# Reshaping a minibinder against a rose pentatricopeptide protein

The starting design is a helical minibinder of 63 residues that rests mainly its first two helices against a putative pentatricopeptide protein from Rosa.

Starting binder: SSEKMRFFKQVFEKVKRKGKMTKEVFKNSIRFLELVLEKQDFSEEDEESLFSLIDKFKEILNQ

Target: MSMDADPNVTTLVTVLSSCSSLRAFKLGKAVHGHCLRNVHKCNMILDNAMLDFYLRCGSLVAARYLFVIMPKRDFVSWSSMVGGYAHRGLCEEAMRLFQQLVLGWEVEPNEATIVNVLSACSSVCSLSSSQQVHFYVSTQPDLMVNSNVGNAWINMYVRSGHLGMAISVFKALECKDFI

Backbone model:
Amino acid sequence: MSMDADPNVTTLVTVLSSCSSLRAFKLGKAVHGHCLRNVHKCNMILDNAMLDFYLRCGSLVAARYLFVIMPKRDFVSWSSMVGGYAHRGLCEEAMRLFQQLVLGWEVEPNEATIVNVLSACSSVCSLSSSQQVHFYVSTQPDLMVNSNVGNAWINMYVRSGHLGMAISVFKALECKDFI
Amino acid sequence: SSEKMRFFKQVFEKVKRKGKMTKEVFKNSIRFLELVLEKQDFSEEDEESLFSLIDKFKEILNQ
């Protein structure tokens, strides 16, 4: 059993998930305050639920603060933050987080993180950012590149007038090469 | 442009330190960098940096 099955933590996570869905910002903040006073053991699932709450209720400043002070961050933590910036169209901020993730030693980016960053880059047509993500992926033979990632690159390169790059990605998808 | 080149170099150094520099990685990275150069949208300084990075990859690949 890799997850802490503490019933109090499970209840708090469920309440936070409900607060996120209902946009109950005041209640979710009260739950956070309760956690600070009463939950003394680090719990990644609870921390990630809190992070998701702040991201969904529109308090990006609070989410960033929580992310910075978390004792440990996993791929859910990083993907949530990158996704939060990406869904708001904040490509530069999403890229900054992506660069921190890539150059750090905590976790490796997964497919979801790559898709989120590319989504942000597409919204502002940032060729430079897209090429940075592409280069990183080219150095990672173990990272699964699926048609969603490949199609996002093809679309970006075509829209930017870089047909050579688009064709290269298309051929790599047909040959199931990692690029 | 200069930020992109700095990132490329930082990624290279991290992958090198992790010991995951395989012949496949060098081949994929060379292919990508050569395609980026094909458009010739870089300053002379950035272009020289790209050629230098490609040369480093090729040297390692041929050892």
């Amino acid at each position: 059993m890799s997850m802490d099955a503490d019933p109090n933590v499970t209840t708090l996570v469920t309440v936070l998930s409900s607060c996120s869905s209902l946009r109950a910002f005041k209640l979710g903040k009260a739950v956070h305050g309760h956690c600070l006073r009463n939950v003394h053991k680090c719990n990644m699932i609870l921390d990630n639920a809190m992070l998701d709450f702040y991201l969904r209720c529109g308090s990006l400043v609070a989410a960033r603060y929580l992310f910075v002070i978390m004792p440990k961050r996993d791929f859910v933590s990083w993907s949530s933050m990158v996704g939060g910036y990406a869904h708001r169209g904040l490509c530069e901020e999403a890229m900054r987080l992506f660069q921190q993730l890539v150059l750090g030693w905590e976790v490796e980016p997964n497919e979801a993180t790559i898709v989120n960053v590319l989504s942000a880059c597409s919204s502002v047509c940032s060729l430079s950012s897209s090429q940075q993500v592409h280069f990183y992926v080219s150095t990672q033979p173990d990272l699964m590149v699926n048609s969603n990632v490949g199609n996002a690159w093809i679309n970006m390169y075509v829209r930017s007038g870089h047909l050579g790059m688009a064709i290269s990605v298309f051929k790599a998808l047909e040959c199931k090469d990692f690029i | 442009s200069s930020e992109k080149m700095r990132f490329f170099k930082q990624v290279f150094e991290k992958v090198k330190r992790k010991g995951k520099m395989t012949k496949e990685v060098f081949k994929n990275s060379i292919r990508f960098l050569e395609l980026v150069l094909e458009k010739q949208d870089f300053s002379e300084e950035d272009e020289e940096s790209l050629f230098s990075l490609i040369d480093k990859f090729k040297e390692i690949l041929n050892q």

On binder helix 1, Lys4 hydrogen-bonds to target Gln131, Phe7 lies against target Val102 and Leu103, and Lys14 and Lys18 reach the loop around target Trp105. Helix 2 runs from target Pro141 across to Met165, and all three helices touch target Phe135. Every structure and effect on binding here is a computational prediction, not a measurement.

Each mutant is built from and compared with the incumbent, the best design so far. All swaps are in the binder.

## 1. Phe32Gln

True or false: Phe32Gln boosts predicted affinity? False; it stays about level. On helix 2, Phe32 touches target Gln131, His134, Phe135 and Met165. Glutamine instead hydrogen-bonds to His134 and touches Ser138, so polar contact may offset the lost packing.

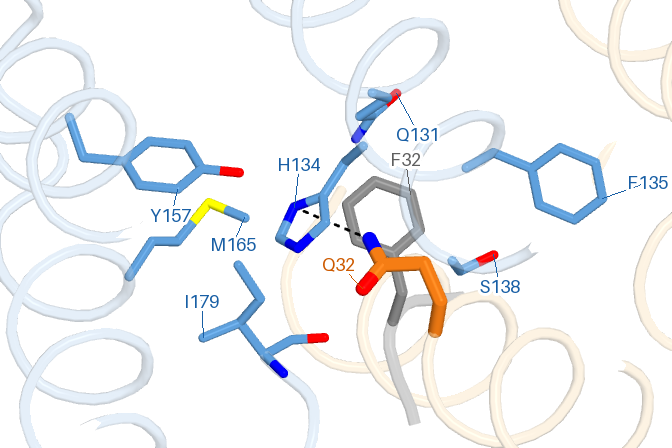
Phe32Gln near target His134, Phe135 and Ser138, with the old side chain gray, the new one orange and target residues blue. Only one of the repeated predictions is pictured each time, with dashes for its possible hydrogen bonds; a bond that most other predictions lack is treated as absent in the text.

## 2. Lys18Ala

What does Lys18Ala do to predicted binding? Essentially nothing. This helix 1 position still touches target Trp105 but loses its salt bridge to Glu108. Binder Lys20 takes over that pairing, which may cushion the loss.

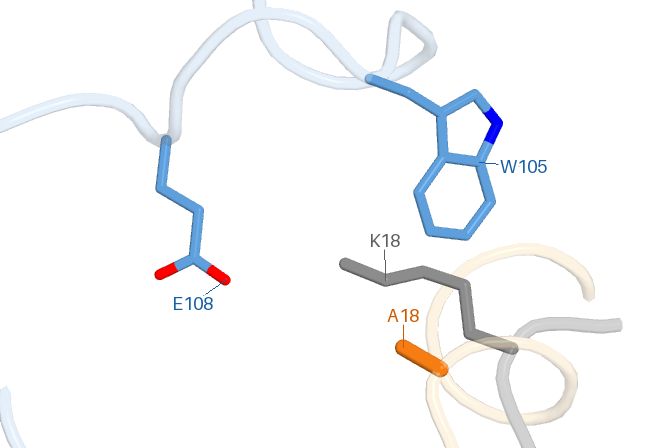
Lys18Ala beside target Trp105 and Glu108.

## 3. Phe32Leu

Is Phe32Leu a neutral swap? No, it is predicted to be detrimental. The mutant cannot be placed reliably on the target, so its contacts are unknown. Branched leucine may offer target His134 neither a flat ring nor a hydrogen bond like glutamine's.

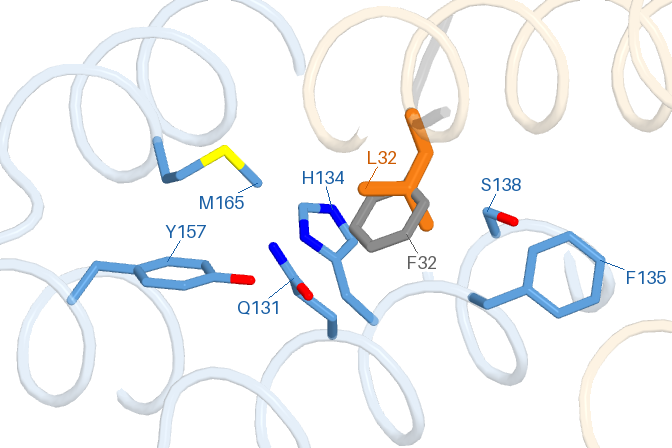
Phe32Leu near target Gln131, His134, Phe135 and Met165.

## 4. Asn28Gln

Which is expected to bind more tightly, Asn28Gln or the incumbent? Neither; they look equivalent. The longer amide on helix 2 leaves target Ser138 for Phe178, apparently an even trade.

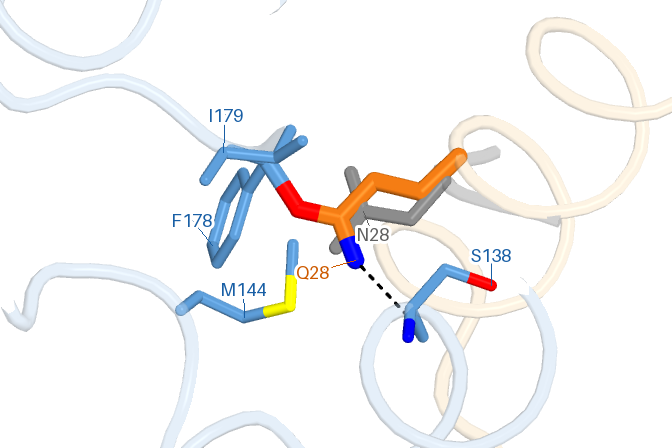
Asn28Gln with target Ser138 and Phe178.

## 5. Lys39Glu

True or false: Lys39Glu raises predicted affinity? True, and this mutant becomes the incumbent. At the end of helix 2, lysine simply rests against target His162. With glutamate, the residue adds a hydrogen bond from its own backbone to His162 and others to the backbone of target Gly164 and Met165. A carboxylate can accept bonds from backbone amides, which plausibly helps in this particular design.

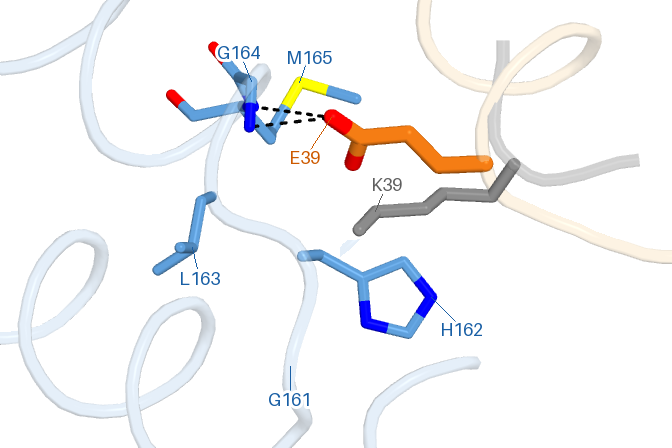
Lys39Glu beside target His162, Gly164 and Met165.

## 6. Gln10Arg and Phe32Tyr

What follows from pairing Gln10Arg with Phe32Tyr? Predicted binding hardly changes, and neither swap is kept. Position 10 on helix 1 touches target Leu103 either way. Tyrosine retains the ring contacts and adds hydrogen bonds to target Tyr157 and the Gln131 backbone. Binder Met21 and Leu35 lose contact with target Thr139 and Gly164, respectively, perhaps cancelling any benefit.

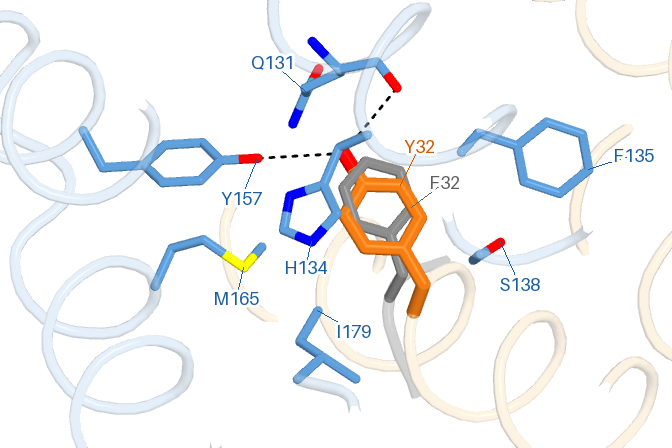
Phe32Tyr near target Gln131, His134 and Tyr157.

## 7. Phe8Leu

Is Phe8Leu neutral for binding? No, the computed effect is harmful. From helix 1, Phe8 spans target Gln131, Gln132 and Phe135, whereas leucine reaches only Phe135. Contacts shift elsewhere too, but the smaller side chain probably covers this target helix less well.

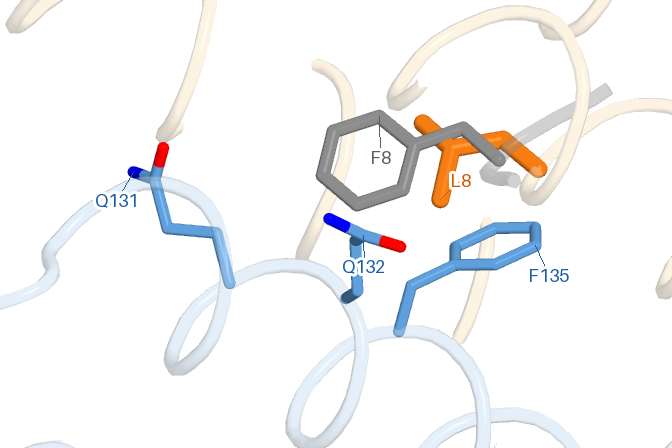
Phe8Leu against target Gln131, Gln132 and Phe135.

## 8. Lys4Glu and Phe32Tyr

Which has the tighter predicted binding, the incumbent or Lys4Glu with Phe32Tyr? The incumbent, by far. Lys4 normally lies against target Ser128 and Gln132 and hydrogen-bonds to Gln131; the mutant has no dependable bound arrangement. Since Tyr32 is tolerated in mutant 6, the charge reversal at position 4 is the likelier cause.

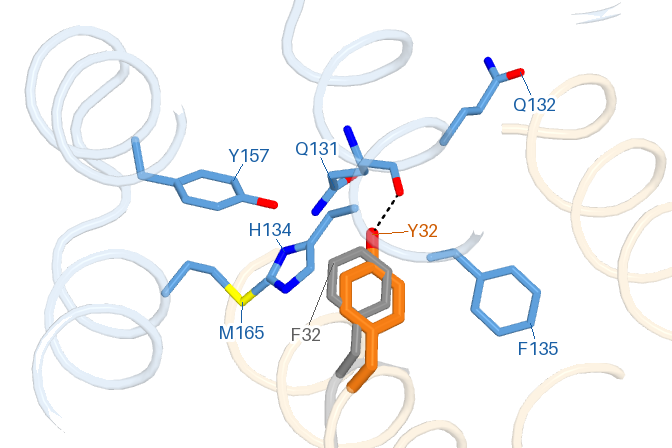
Phe32Tyr among target Gln131, His134, Phe135 and Met165.

## 9. Phe32Tyr and Ser49Val

True or false: Phe32Tyr with Ser49Val improves modelled affinity? True, and both swaps join the incumbent. Tyrosine again hydrogen-bonds to target Tyr157 and the Gln131 backbone, and now touches Ile179. Binder Asn28 and Arg31 engage target Phe178, although Glu39 loses its bond to the target Met165 backbone.

Position 49 on helix 3 makes no lasting target contact before or after, so any effect of valine is presumably indirect. The gain belongs to the pair.

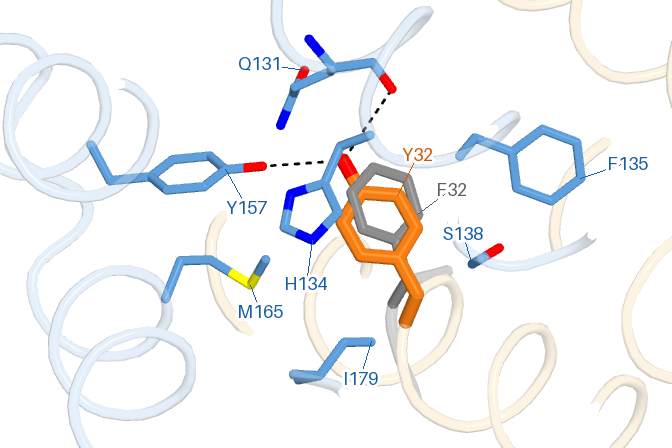
Phe32Tyr with target Gln131, Tyr157 and Ile179.

## 10. Lys4Gln and Gln10Phe

How do Lys4Gln and Gln10Phe together affect predicted binding? It becomes far weaker. The incumbent uses these positions to reach target Ser128, Gln131, Gln132 and Leu103, but the mutant's placement is uncertain. A second setback on replacing Lys4 suggests that its length or positive charge matters, though Phe10 may contribute.

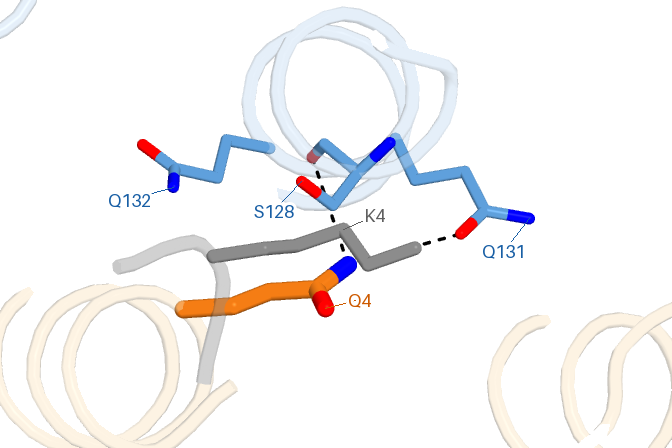
Lys4Gln near target Ser128, Gln131 and Gln132.

## 11. Lys18Arg and Tyr32Phe

Is Lys18Arg with Tyr32Phe a neutral change? Yes, by prediction, so the incumbent stays. Arginine leaves target Trp105 and Glu108 to hydrogen-bond with Gln140. Phenylalanine gives up tyrosine's hydrogen bonds but still touches target His134, Phe135 and Met165. The hydroxyl seems dispensable here, unless arginine compensates.

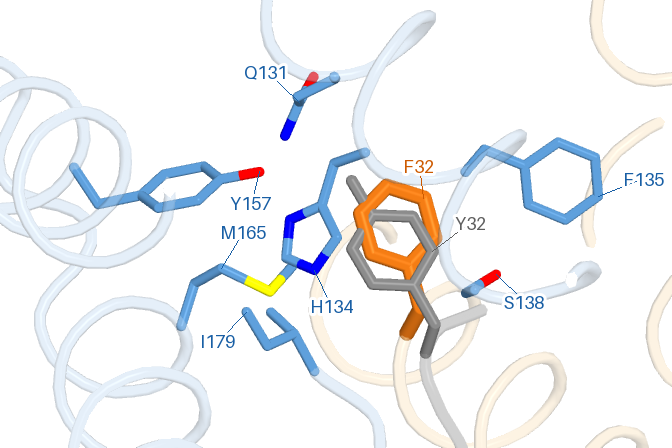
Tyr32Phe near target His134, Phe135 and Tyr157.

## 12. Gln10Arg and Glu39Lys

Compare Gln10Arg plus Glu39Lys with the incumbent: which is modelled to bind better? The incumbent, by a wide margin. Position 10 still touches target Leu103, and position 39 still touches target Gly164 and Met165. Binder Tyr32 loses its bond to target Tyr157, while binder Arg31 gains a salt bridge to target Asp177. These modest shifts do not explain so large a drop.

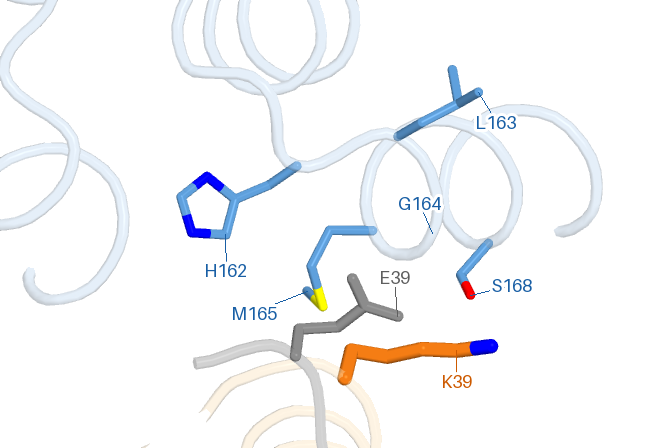
Glu39Lys beside target His162, Gly164 and Met165.

## 13. Phe7Val and Asn28His

True or false: Phe7Val with Asn28His increases predicted affinity? False; it falls sharply, and no trustworthy complex emerges. In the incumbent, Phe7 nestles among target Gln99, Val102, Leu103 and Gln132, while Asn28 touches target Phe178. Valine is probably too short to replace the ring, although histidine's effect cannot be separated.

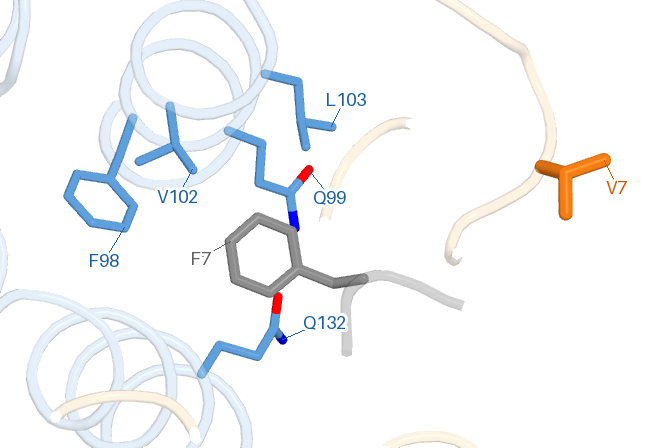
Phe7Val, with the mutant laid onto the incumbent's pose, near target Gln99, Val102, Leu103 and Gln132.

## 14. Lys9Glu and Val36Leu

What happens to predicted binding with Lys9Glu and Val36Leu? It strengthens, and both swaps are carried forward. On helix 2, Val36 only grazes target Gln131 and Met165, whereas the longer leucine settles against them. Position 9 on helix 1 has no persistent target contact in either form. Better packing is a plausible explanation, but neither swap is tested alone.

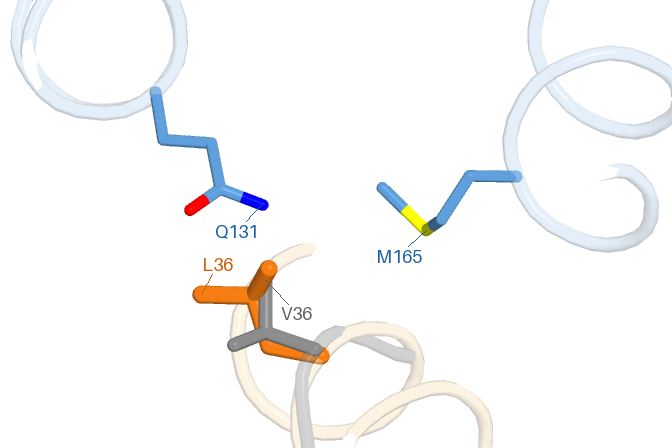
Val36Leu with target Gln131 and Met165.

## 15. Glu39Lys

Is Glu39Lys neutral on its own? Yes, predicted binding is about the same, and Glu39 stays. Glutamate now touches only target Gly164, without its earlier hydrogen bonds, while lysine reaches Met165 as well. Set beside mutants 5 and 12, this suggests that glutamate's value depends on the rest of the binder.

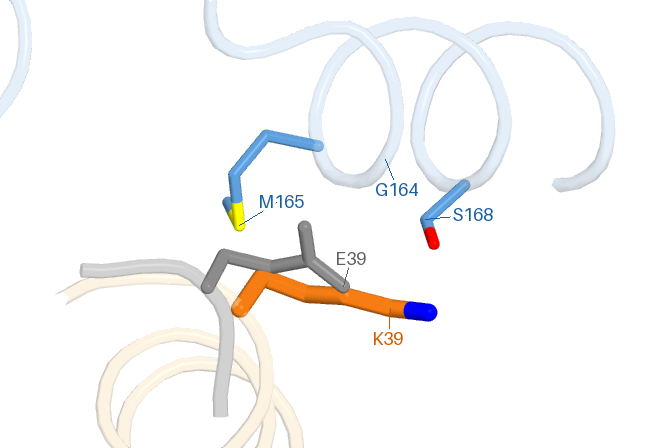
Glu39Lys near target Gly164, Met165 and Ser168.

## 16. Asn28Tyr and Phe57Leu

Which is expected to hold the target better, Asn28Tyr with Phe57Leu or the incumbent? The incumbent. Tyr28 keeps the contact with target Phe178 and adds a hydrogen bond to Asp177. On helix 3, however, leucine loses the contact that Phe57 makes with target Phe135. Losing that aromatic packing may outweigh the new bond.

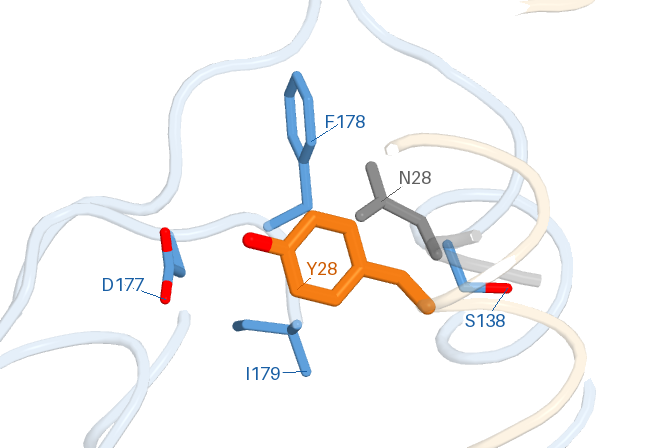
Asn28Tyr beside target Asp177 and Phe178.

## 17. Glu13Asp and Glu39Gln

True or false: Glu13Asp with Glu39Gln lifts computed affinity? False; it holds roughly steady. Neither acid at position 13 on helix 1 consistently meets the target. Gln39 keeps the contact with target Gly164, and also touches Met165 and bonds to its backbone. A negative charge at position 39 appears unnecessary here.

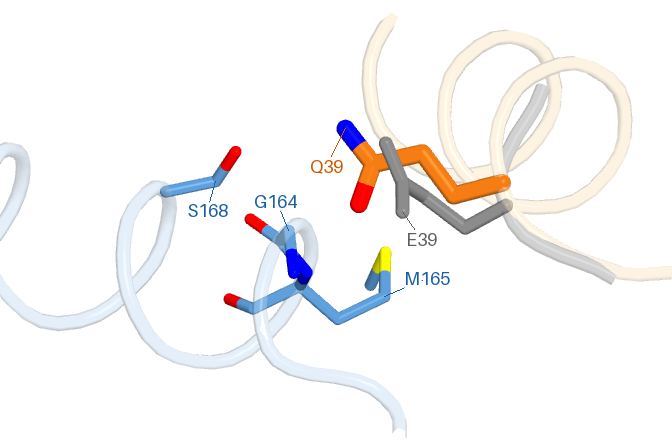
Glu39Gln near target Gly164, Met165 and Ser168.

## 18. Phe7Ala and Glu24Leu

What is the consequence of Phe7Ala with Glu24Leu? Predicted binding becomes much weaker, and the binder's position cannot be trusted. Glu24 on helix 2 has no regular target partner to lose, whereas alanine removes the ring that covers target Val102 and Leu103. As in mutant 13, the loss of Phe7 is the leading suspect.

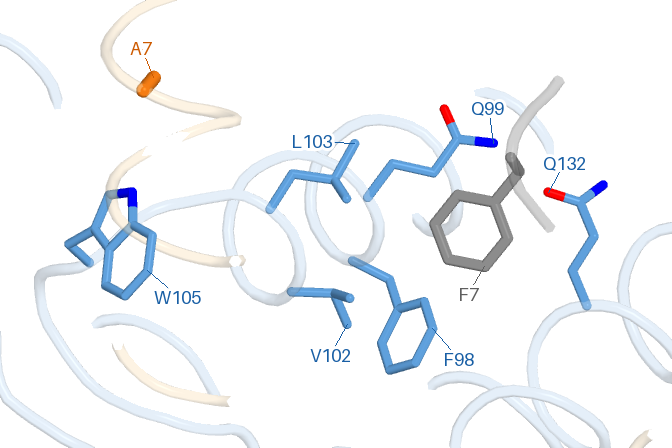
Phe7Ala, with the mutant laid onto the incumbent's pose, near target Gln99, Val102 and Leu103.

## What this target wants from a binder

The best design is mutant 14, which carries Lys9Glu, Phe32Tyr, Val36Leu, Lys39Glu and Ser49Val. Its predicted binding is far better than the starting design's, and its interface is modelled with confidence.

Final binder: SSEKMRFFEQVFEKVKRKGKMTKEVFKNSIRYLELLLEEQDFSEEDEEVLFSLIDKFKEILNQ

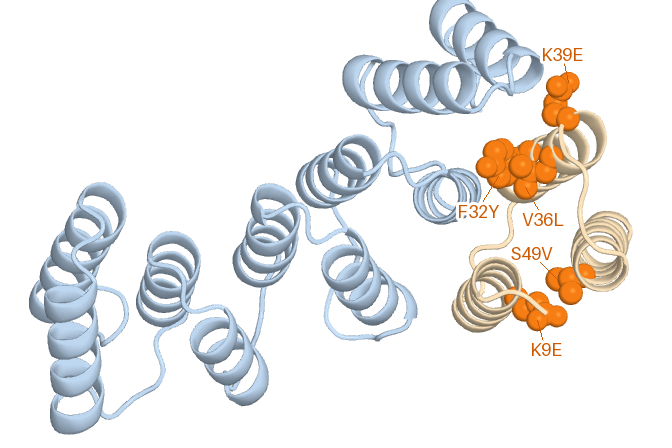
The final complex, with the target pale blue, the binder pale orange and side chains that differ from the start as orange spheres.

The predictions favor aromatic side chains on the target's helices: binder Phe7 against Val102 and Leu103, and binder Phe8 and Phe57 around Phe135. They also favor lysine at position 4, beside target Gln131. Among these positions, only 8 is tested alone.

On helix 2, they favor phenylalanine or tyrosine at position 32, with glutamine tolerated in the starting design, and leucine at 36 against target Gln131 and Met165, at least alongside Glu9. Glutamate at 39 helps in some backgrounds, while positions 18 and 28 have some latitude.

The predictions argue against shrinking the rings at 7, 8 or 57, replacing Lys4, putting leucine at 32, or combining Arg10 with Lys39. An added hydrogen bond is no guarantee of better predicted binding, especially when packing is lost elsewhere.